Target, an immunity protein of a contact-dependent growth inhibition system from Morganella psychrotolerans (possibly a single domain): MINLNSADNKEFKVAVDFNGDYYYFVTLFDYGLWLPDYTLDPIILTKDAEAIDLGASLKKAFFRSETTDTKSSYIFDHQENKINYEKNTKKIMALGGYKNKKAFFKNMKHCGVRQVNDLITIRPSNHVKLEAWSGECISETDCVTIPASASDEELGHAIIEGFSRCRGRQF

Starting design, a 66-residue minibinder: MSLKDISPEELAQKVKDILDDDDIPLFEDQQDQLIALYKELKEEIDTGIEIDYSKFVPLFDYFFGN

Co-folded model of the target and the binder:
Amino acid sequence: MINLNSADNKEFKVAVDFNGDYYYFVTLFDYGLWLPDYTLDPIILTKDAEAIDLGASLKKAFFRSETTDTKSSYIFDHQENKINYEKNTKKIMALGGYKNKKAFFKNMKHCGVRQVNDLITIRPSNHVKLEAWSGECISETDCVTIPASASDEELGHAIIEGFSRCRGRQF
Amino acid sequence: MSLKDISPEELAQKVKDILDDDDIPLFEDQQDQLIALYKELKEEIDTGIEIDYSKFVPLFDYFFGN
């Protein structure tokens, strides 16, 4: 839980991905558009992670948005960001033993996780390209909502429920 | 390039090119904003009524800015 001060209108976002083998938690940073910093490694858990571990990792990823000094212009430049994305992706694939992007991404589910004040919203997504996810046709009733004060275990179960609601085409 | 210097037809084509490019990684937020922008641009082209571009400035700057 990063911020419980109701007098501050604070917002945090984390992308959480699961490809059937590993969970990846990627902190997003607000530059008027929410963007990852691909020079930072994601928080990685294996498929055997317990719900409590997922919830703890989400909180750790939220905390990164306040503790990481990532104000470089390279993040707000889509060409530089693409270069860093490819480098980061190759590194992570090598760590996980993936030979190619299709093996890594074809079953990847993505949830956008947003905290606004005391409420966490987990938004499932539609896997529309090998490496892209969309919220198109995802309604507010498809989202999982949970208090920011929830336990790590409760947050982990909410993340798992969010992944169960993800959609996508076959790759 | 400046948002005020581009026609809605030209900007719509640039947005569609990004959406159709399999080599551009897009998170759901960028994907959704590009789709929303494309739809509003098509409405402007069809009706002639200028849309409010202010909410798309960060997206425009990220993909097309200097």
């Amino acid at each position: 839980m990063i911020n419980l001060n109701s007098a501050d209108n604070k917002e945090f976002k984390v992308a959480v991905d699961f490809n059937g083998d590993y969970y990846y938690f990627v902190t997003l940073f607000d530059y008027g558009l929410w963007l990852p910093d691909y020079t930072l490694d994601p928080i990685i858990l294996t498929k055997d992670a317990e719900a409590i571990d997922l919830g703890a990792s989400l909180k750790k990823a939220f905390f990164r948005s306040e503790t990481t000094d990532t104000k470089s212009s390279y993040i707000f430049d889509h060409q530089e960001n693409k270069i860093n994305y490819e480098k980061n992706t190759k590194k992570i694939m090598a760590l996980g033993g993936y030979k190619n992007k299709k093996a890594f991404f074809k079953n990847m589910k993505h949830c956008g996780v947003r905290q606004v004040n005391d409420l966490i919203t987990i938004r499932p997504s539609n896997h529309v390209k090998l490496e892209a996810w969309s919220g198109e046709c995802i309604s507010e009733t498809d989202c999982v909502t949970i208090p920011a004060s929830a336990s790590d275990e409760e947050l982990g179960h909410a993340i798992i429920e969010g992944f169960s609601r993800c959609r996508g085409r076959q790759f | 390039m400046s948002l005020k210097d581009i026609s809605p037809e030209e900007l719509a084509q640039k947005v569609k090119d990004i959406l159709d490019d399999d080599d551009i990684p897009l998170f759901e937020d960028q994907q959704d904003q590009l789709i929303a922008l494309y739809k509003e641009l098509k409405e402007e082209i069809d009706t002639g009524i200028e849309i409010d571009y202010s909410k798309f400035v960060p997206l425009f700057d990220y993909f097309f800015g200097n």

The site combines a strand surface around target H110 and R123, loops carrying L33, L35 and K129, and a helical stretch from H78 to Y85. The binder meets it mainly with its second and third helices and the loop after its first. All structures and effects on binding here come from computation, not experiment. Substitutions are always in the binder, and each variant is compared with the working design, the best so far.

## Variant 1

Q: Binder D20 only grazes target K129, while binder Y62 rests against target L33, L35 and F76 to H78 and hydrogen-bonds to N81. What does D20→G + Y62→S do?

A: The variant is predicted to bind far worse, with no reliable pose. Serine probably leaves the ring's space empty, and glycine may loosen the first helix.

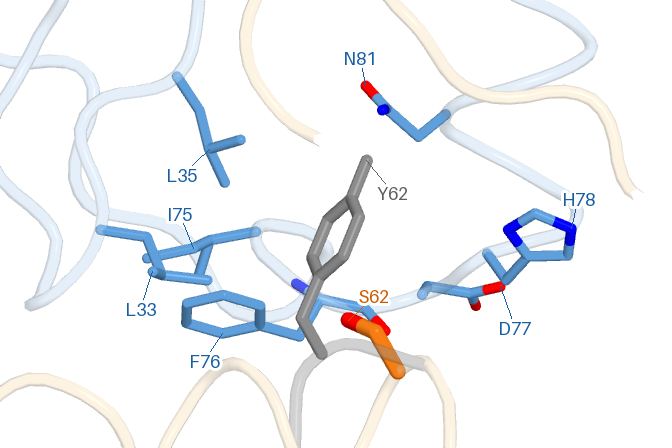
Y62→S beside target L33, L35, F76 and H78, with the old side chain gray, the new one orange and target residues blue. Each close-up shows one of several predicted models, with close polar atoms joined by dashes; the text counts only contacts that most of the models share.

## Variant 2

Q: Binder E28 forms a salt bridge with target R123, hydrogen-bonds to H110 and touches S134. Binder Y62 sits among target L33, L35 and F76. How does E28→D + Y62→F fare?

A: Predicted binding is stronger, and this becomes the working design. D28 keeps the polar links and also touches target W133. F62 keeps the ring's packing, losing the hydrogen bond to target N81 but making a backbone one with H78. Binder L26 gains backbone bonds to target E131 and W133. The fit seems closer, though either substitution could be responsible.

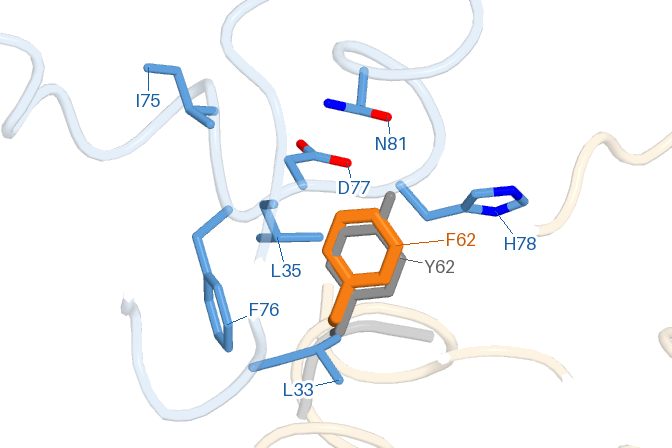
Y62→F among target L33, L35, F76, H78 and N81.

## Variant 3

Q: Binder F27, in the loop, lies against target A15, L28, P36, Y38 and H110. What follows from F27→Y?

A: The substitution is predicted to improve binding and is carried forward. Y27 trades target P36 and Y38 for W133 and hydrogen-bonds to D17. The added hydroxyl likely helps by finding an acidic partner beside the ring's nonpolar seat.

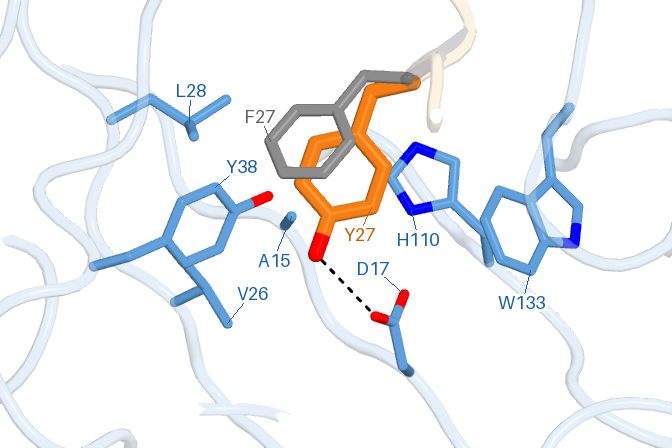
F27→Y near target A15, D17, L28, H110 and W133.

## Variant 4

Q: Binder D28, on the second helix, bonds to target H110, R123 and the W133 backbone. What is the effect of D28→E?

A: It is expected to reduce affinity sharply. E28 holds target H110 but loses the R123 salt bridge and the W133 bond, and binder L26 also loses its bond to W133. The charge is unchanged, so the extra length is the likely problem, suggesting that aspartate contributed in variant 2.

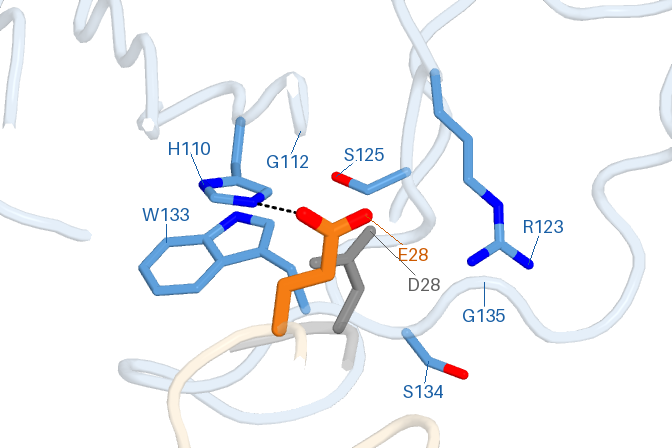
D28→E beside target H110, R123 and W133.

## Variant 5

Q: Binder D28 pairs with target H110 and R123, and binder F62 nestles between target L33, L35 and F76 to H78. What about D28→L + F62→M?

A: This is expected to be a much weaker binder, and no dependable pose emerges. Leucine cannot form a salt bridge and methionine lacks a flat ring, so either loss may matter.

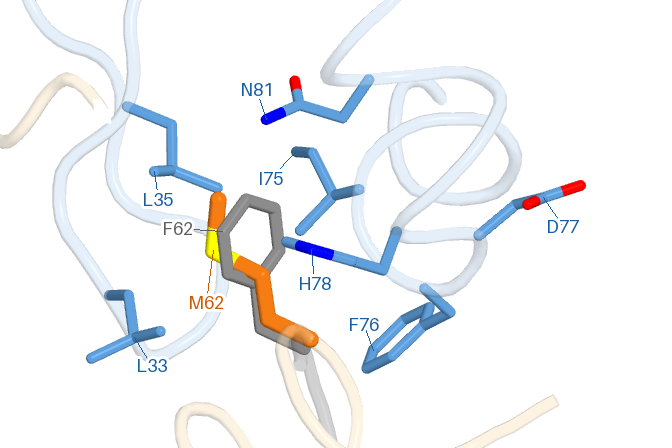
F62→M among target L33, L35, F76 and H78.

## Variant 6

Q: Binder D21, in the loop, hydrogen-bonds to target K129 through its backbone. How does D21→A turn out?

A: Predicted binding is much weaker. That bond survives, yet binder D28 loses its polar links to target H110 and R123, and binder D29 its salt bridge to target K13. Local contacts do not explain this; the aspartate may help shape the loop.

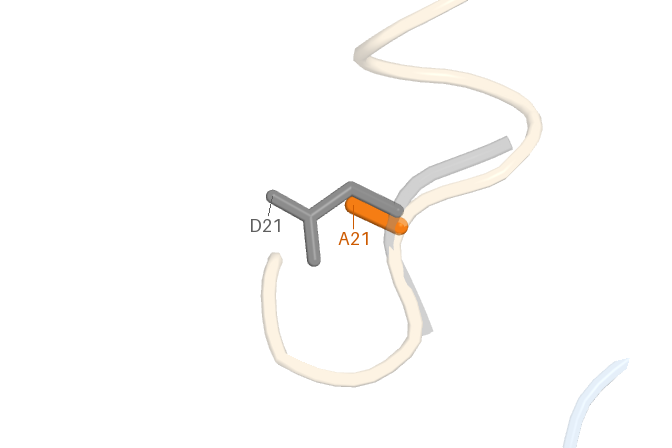
D21→A, with no target residue near enough to be drawn.

## Variant 7

Q: On the third helix, binder F62 contacts target L33, L35, F76 to H78 and N81, and binder F63 leans on target H78. What does F62→V + F63→I bring?

A: The pair is predicted to impair binding severely, leaving no trustworthy pose. These smaller, β-branched side chains probably cover less surface and suit a helix less well.

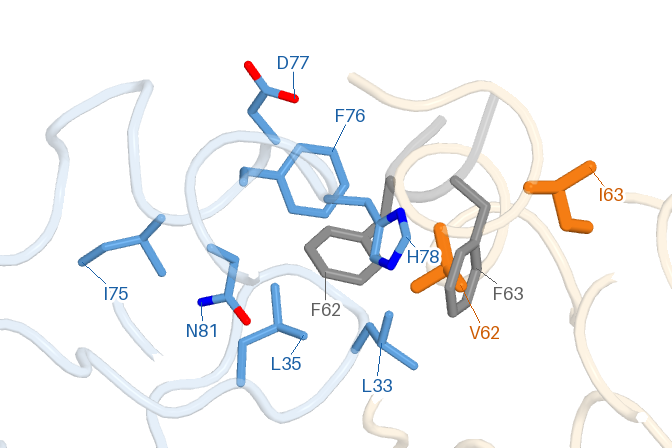
F62→V + F63→I laid onto the earlier design's pose, near target L33, L35, F76 and H78.

## Variant 8

Q: Binder L26 makes backbone bonds to target E131 and W133, binder F62 and F63 flank target H78, and binder N66 brushes target D77. What is the result of L26→I + F62→Y + F63→Y + N66→D?

A: The variant is predicted to bind much worse, and its placement is uncertain. The starting design had a defined pose with Y62, so other substitutions may be involved. Isoleucine could distort the loop, or D66 could repel target D77.

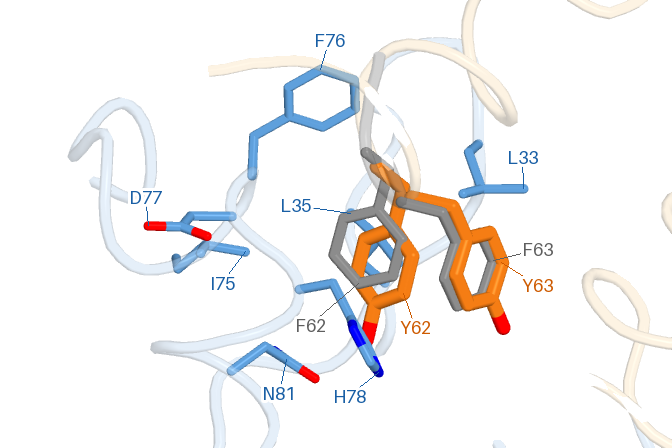
F62→Y + F63→Y laid onto the earlier design's pose, near target L33, F76, D77 and H78.

## Variant 9

Q: Binder P25 touches target K82 and Y85, binder Q31 meets target W133 and S134, and binder F62 and F63 lie by target H78. How does P25→Y + Q31→V + F62→A + F63→I do?

A: A large drop in affinity is expected, with no credible pose. Removing the ring at 62 is a plausible cause, though it cannot be separated from the other changes.

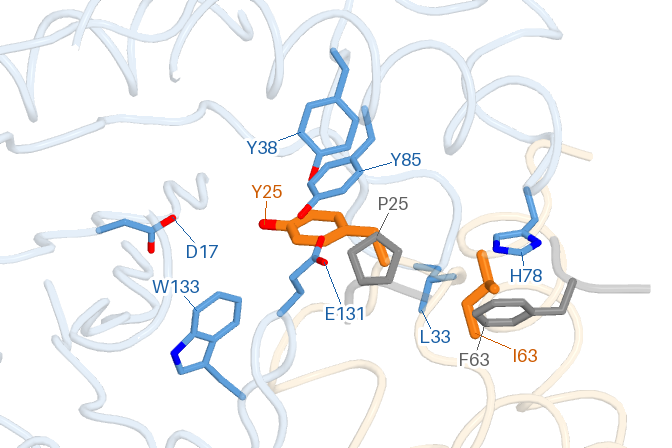
P25→Y + F63→I laid onto the earlier design's pose, near target H78, Y85 and W133.

## Variant 10

Q: Binder D32, on the second helix, forms a salt bridge with target R123 and hydrogen-bonds to the G135 backbone. What happens with D32→N?

A: Predicted binding is far weaker. N32 keeps the bond to target G135, but the salt bridge goes, along with some loop contacts. Since the shape hardly changes, the negative charge appears to be what counts.

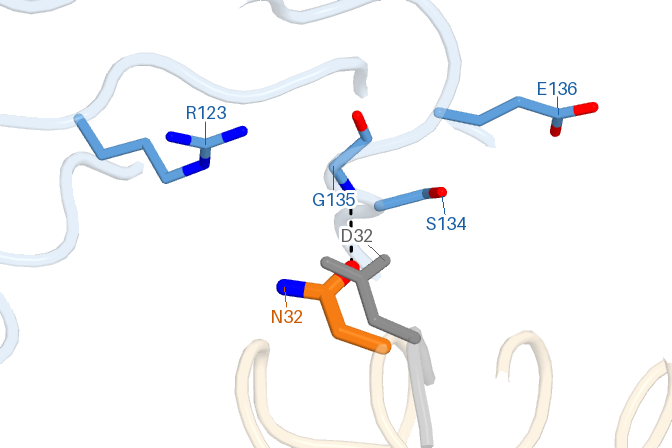
D32→N beside target R123 and G135.

## Variant 11

Q: Binder Y27 covers target A15, L28, H110 and W133 and bonds to D17, while binder F63 touches target H78. What comes of Y27→G + F63→M?

A: This is expected to be a far weaker binder, without a settled pose. Glycine gives up the ring's packing and makes the loop more flexible, which may outweigh the change at 63.

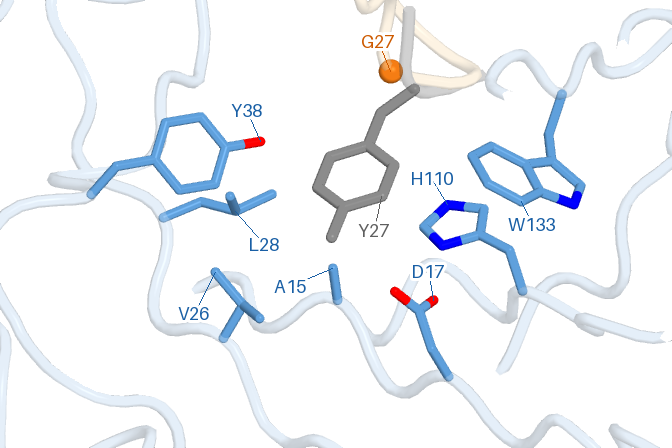
Y27→G laid onto the earlier design's pose, near target A15, D17, L28 and H110.

## Variant 12

Q: Binder Q30, on the second helix, rests on target L33. How does Q30→F compare?

A: It is predicted to impair binding greatly. F30 adds contact with target L35, but binder I24, L26 and Y27 lose links to target H78, W133 and A15, respectively. The bulky ring may nudge the binder's loop out of position.

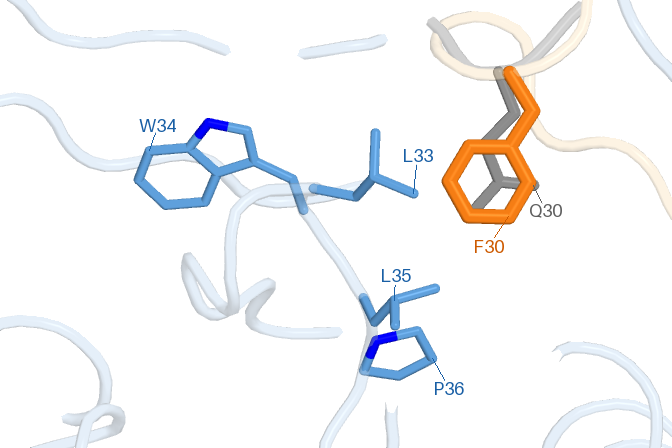
Q30→F beside target L33, W34 and L35.

## Variant 13

Q: Binder Y27 sits over target A15 and L28, and binder D32 pairs with target R123. What does Y27→Q + D32→H yield?

A: The variant is predicted to bind far worse, and no convincing pose is found. Losing the charge at 32 was costly on its own in variant 10, and losing the ring probably adds to that.

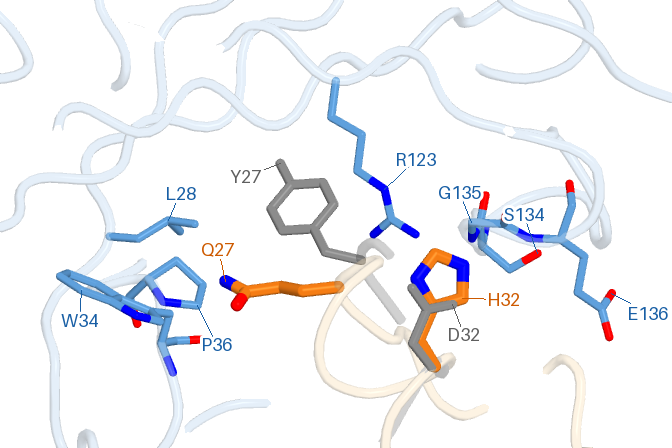
Y27→Q + D32→H laid onto the earlier design's pose, near target L28, P36 and R123.

## Variant 14

Q: Binder I24 touches target H78, and binder P25 touches target K82 and Y85. Binder D20 and D46 have no lasting target contact. What is the effect of D20→E + I24→S + P25→R + D46→E?

A: The set is expected to enhance affinity and becomes the working design. R25 forms a salt bridge with target D17, hydrogen-bonds to H110 and lies against Y85 and W133. S24 touches target K82, E20 makes a backbone bond to target K129, and E46 stays clear. Binder D21 and D22 gain salt bridges to target K82 and K129, respectively. Arginine seems well suited to an acid bordered by aromatic rings, but no substitution is isolated.

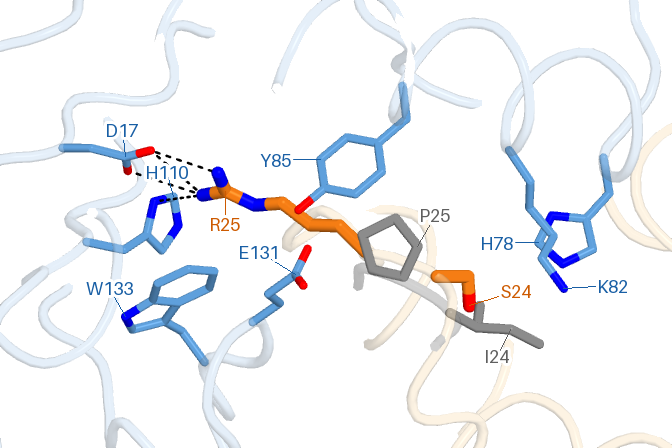
P25→R + I24→S near target D17, K82, Y85, H110 and W133.

## Variant 15

Q: Binder E20 has a backbone bond to target K129, and binder R25 reaches target D17, Y85, H110 and W133. How does E20→D + R25→K fare?

A: Predicted binding is much weaker. K25 retains only target Y85, D20 scarcely reaches target K129, and binder D28 loses target R123. Lysine probably cannot replace arginine's flat, hydrogen-bonding guanidinium group, although the change at 20 may contribute.

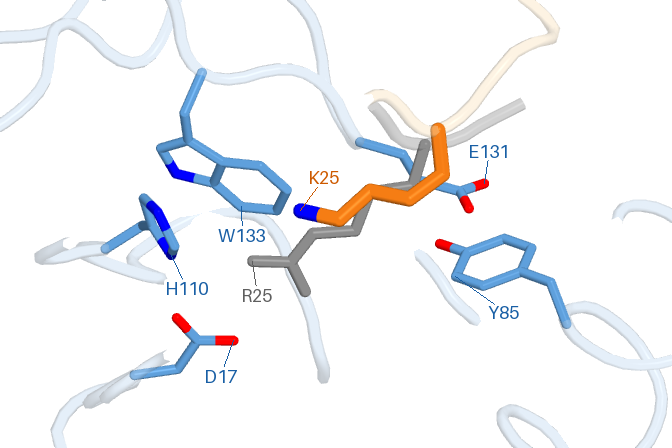
R25→K near target D17, Y85, H110 and W133.

## Variant 16

Q: Binder D29 forms a salt bridge with target K13 and both touches W34 and bonds to its backbone. Binder F63 leans on target H78. What follows from D29→H + F63→L?

A: The pair is expected to reduce affinity steeply, and the pose is unresolved. Histidine lacks the negative charge that suits target K13, and leucine may cover H78 less well.

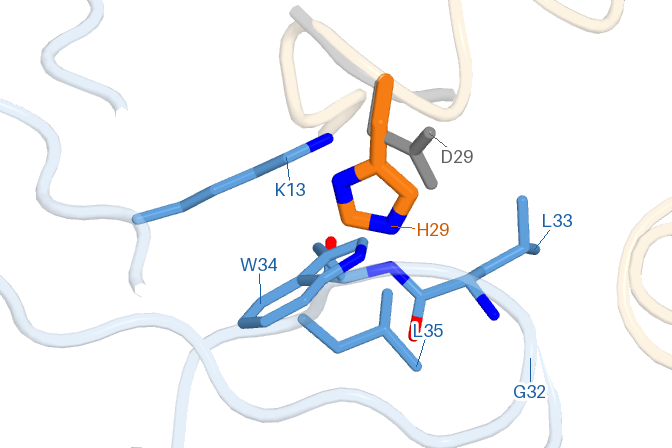
D29→H laid onto the earlier design's pose, near target K13 and W34.

## Variant 17

Q: Binder D23 skims target K82 and E86, and binder S24 touches target K82. Binder D29 holds target K13 and W34, and binder Q33 meets target L33. What does D23→E + S24→Q + D29→Y + Q33→V do?

A: This is expected to be a much weaker binder, with no reliable pose. Replacing D29 is the change shared with variant 16, which suggests that the acid matters without proving it.

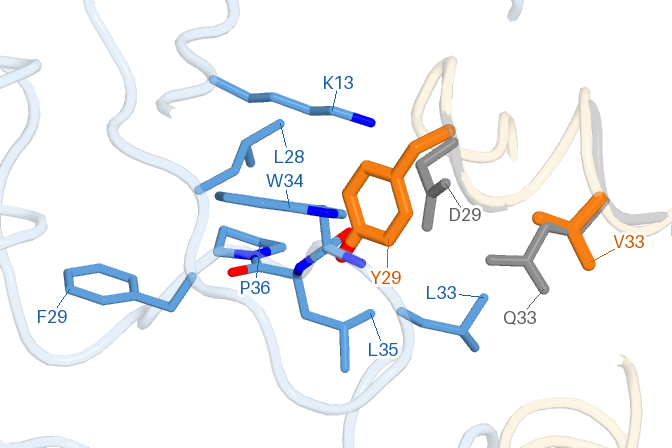
D29→Y + Q33→V laid onto the earlier design's pose, near target K13, L33 and W34.

## What the target wants

The best design is variant 14, which carries D20→E + I24→S + P25→R + F27→Y + E28→D + D46→E + Y62→F. It is predicted to bind far better than the start, with a confidently modelled interface.

Final design: MSLKDISPEELAQKVKDILEDDDSRLYDDQQDQLIALYKELKEEIETGIEIDYSKFVPLFDFFFGN

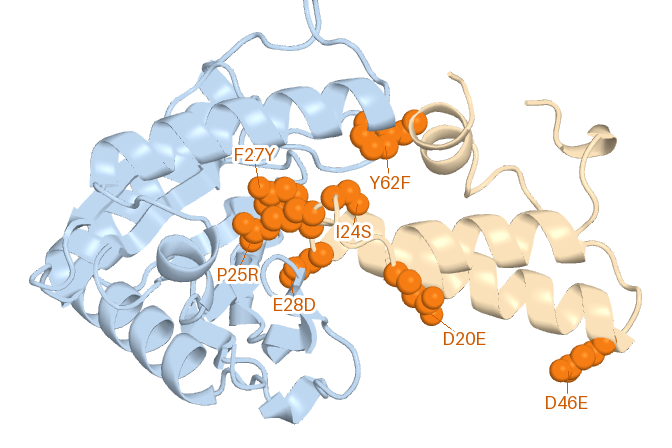
The final complex, with the target pale blue, the binder pale orange and side chains that differ from the start as orange spheres.

The predictions favor short acids on the binder's second helix. Aspartate at 28 faces target H110 and R123, and aspartate at 32 also pairs with R123. Aspartate at 29 suits target K13, on less direct evidence.

In the binder's loop, they favor keeping D21, with tyrosine at 27 over target A15 and L28, and probably arginine at 25. In the final model, R25 rather than Y27 bonds to target D17. On the third helix, they favor phenylalanine at 62 against target L33, L35 and F76, and at 63 beside H78, although neither position was changed alone.

The predictions argue against lengthening the acid at 28, neutralizing 32, putting alanine at 21 or a bulky ring at 30, and probably against removing the rings at 27, 62 and 63. Even a substitution that preserves charge or adds a local contact can weaken predicted binding, apparently by disturbing the fit elsewhere.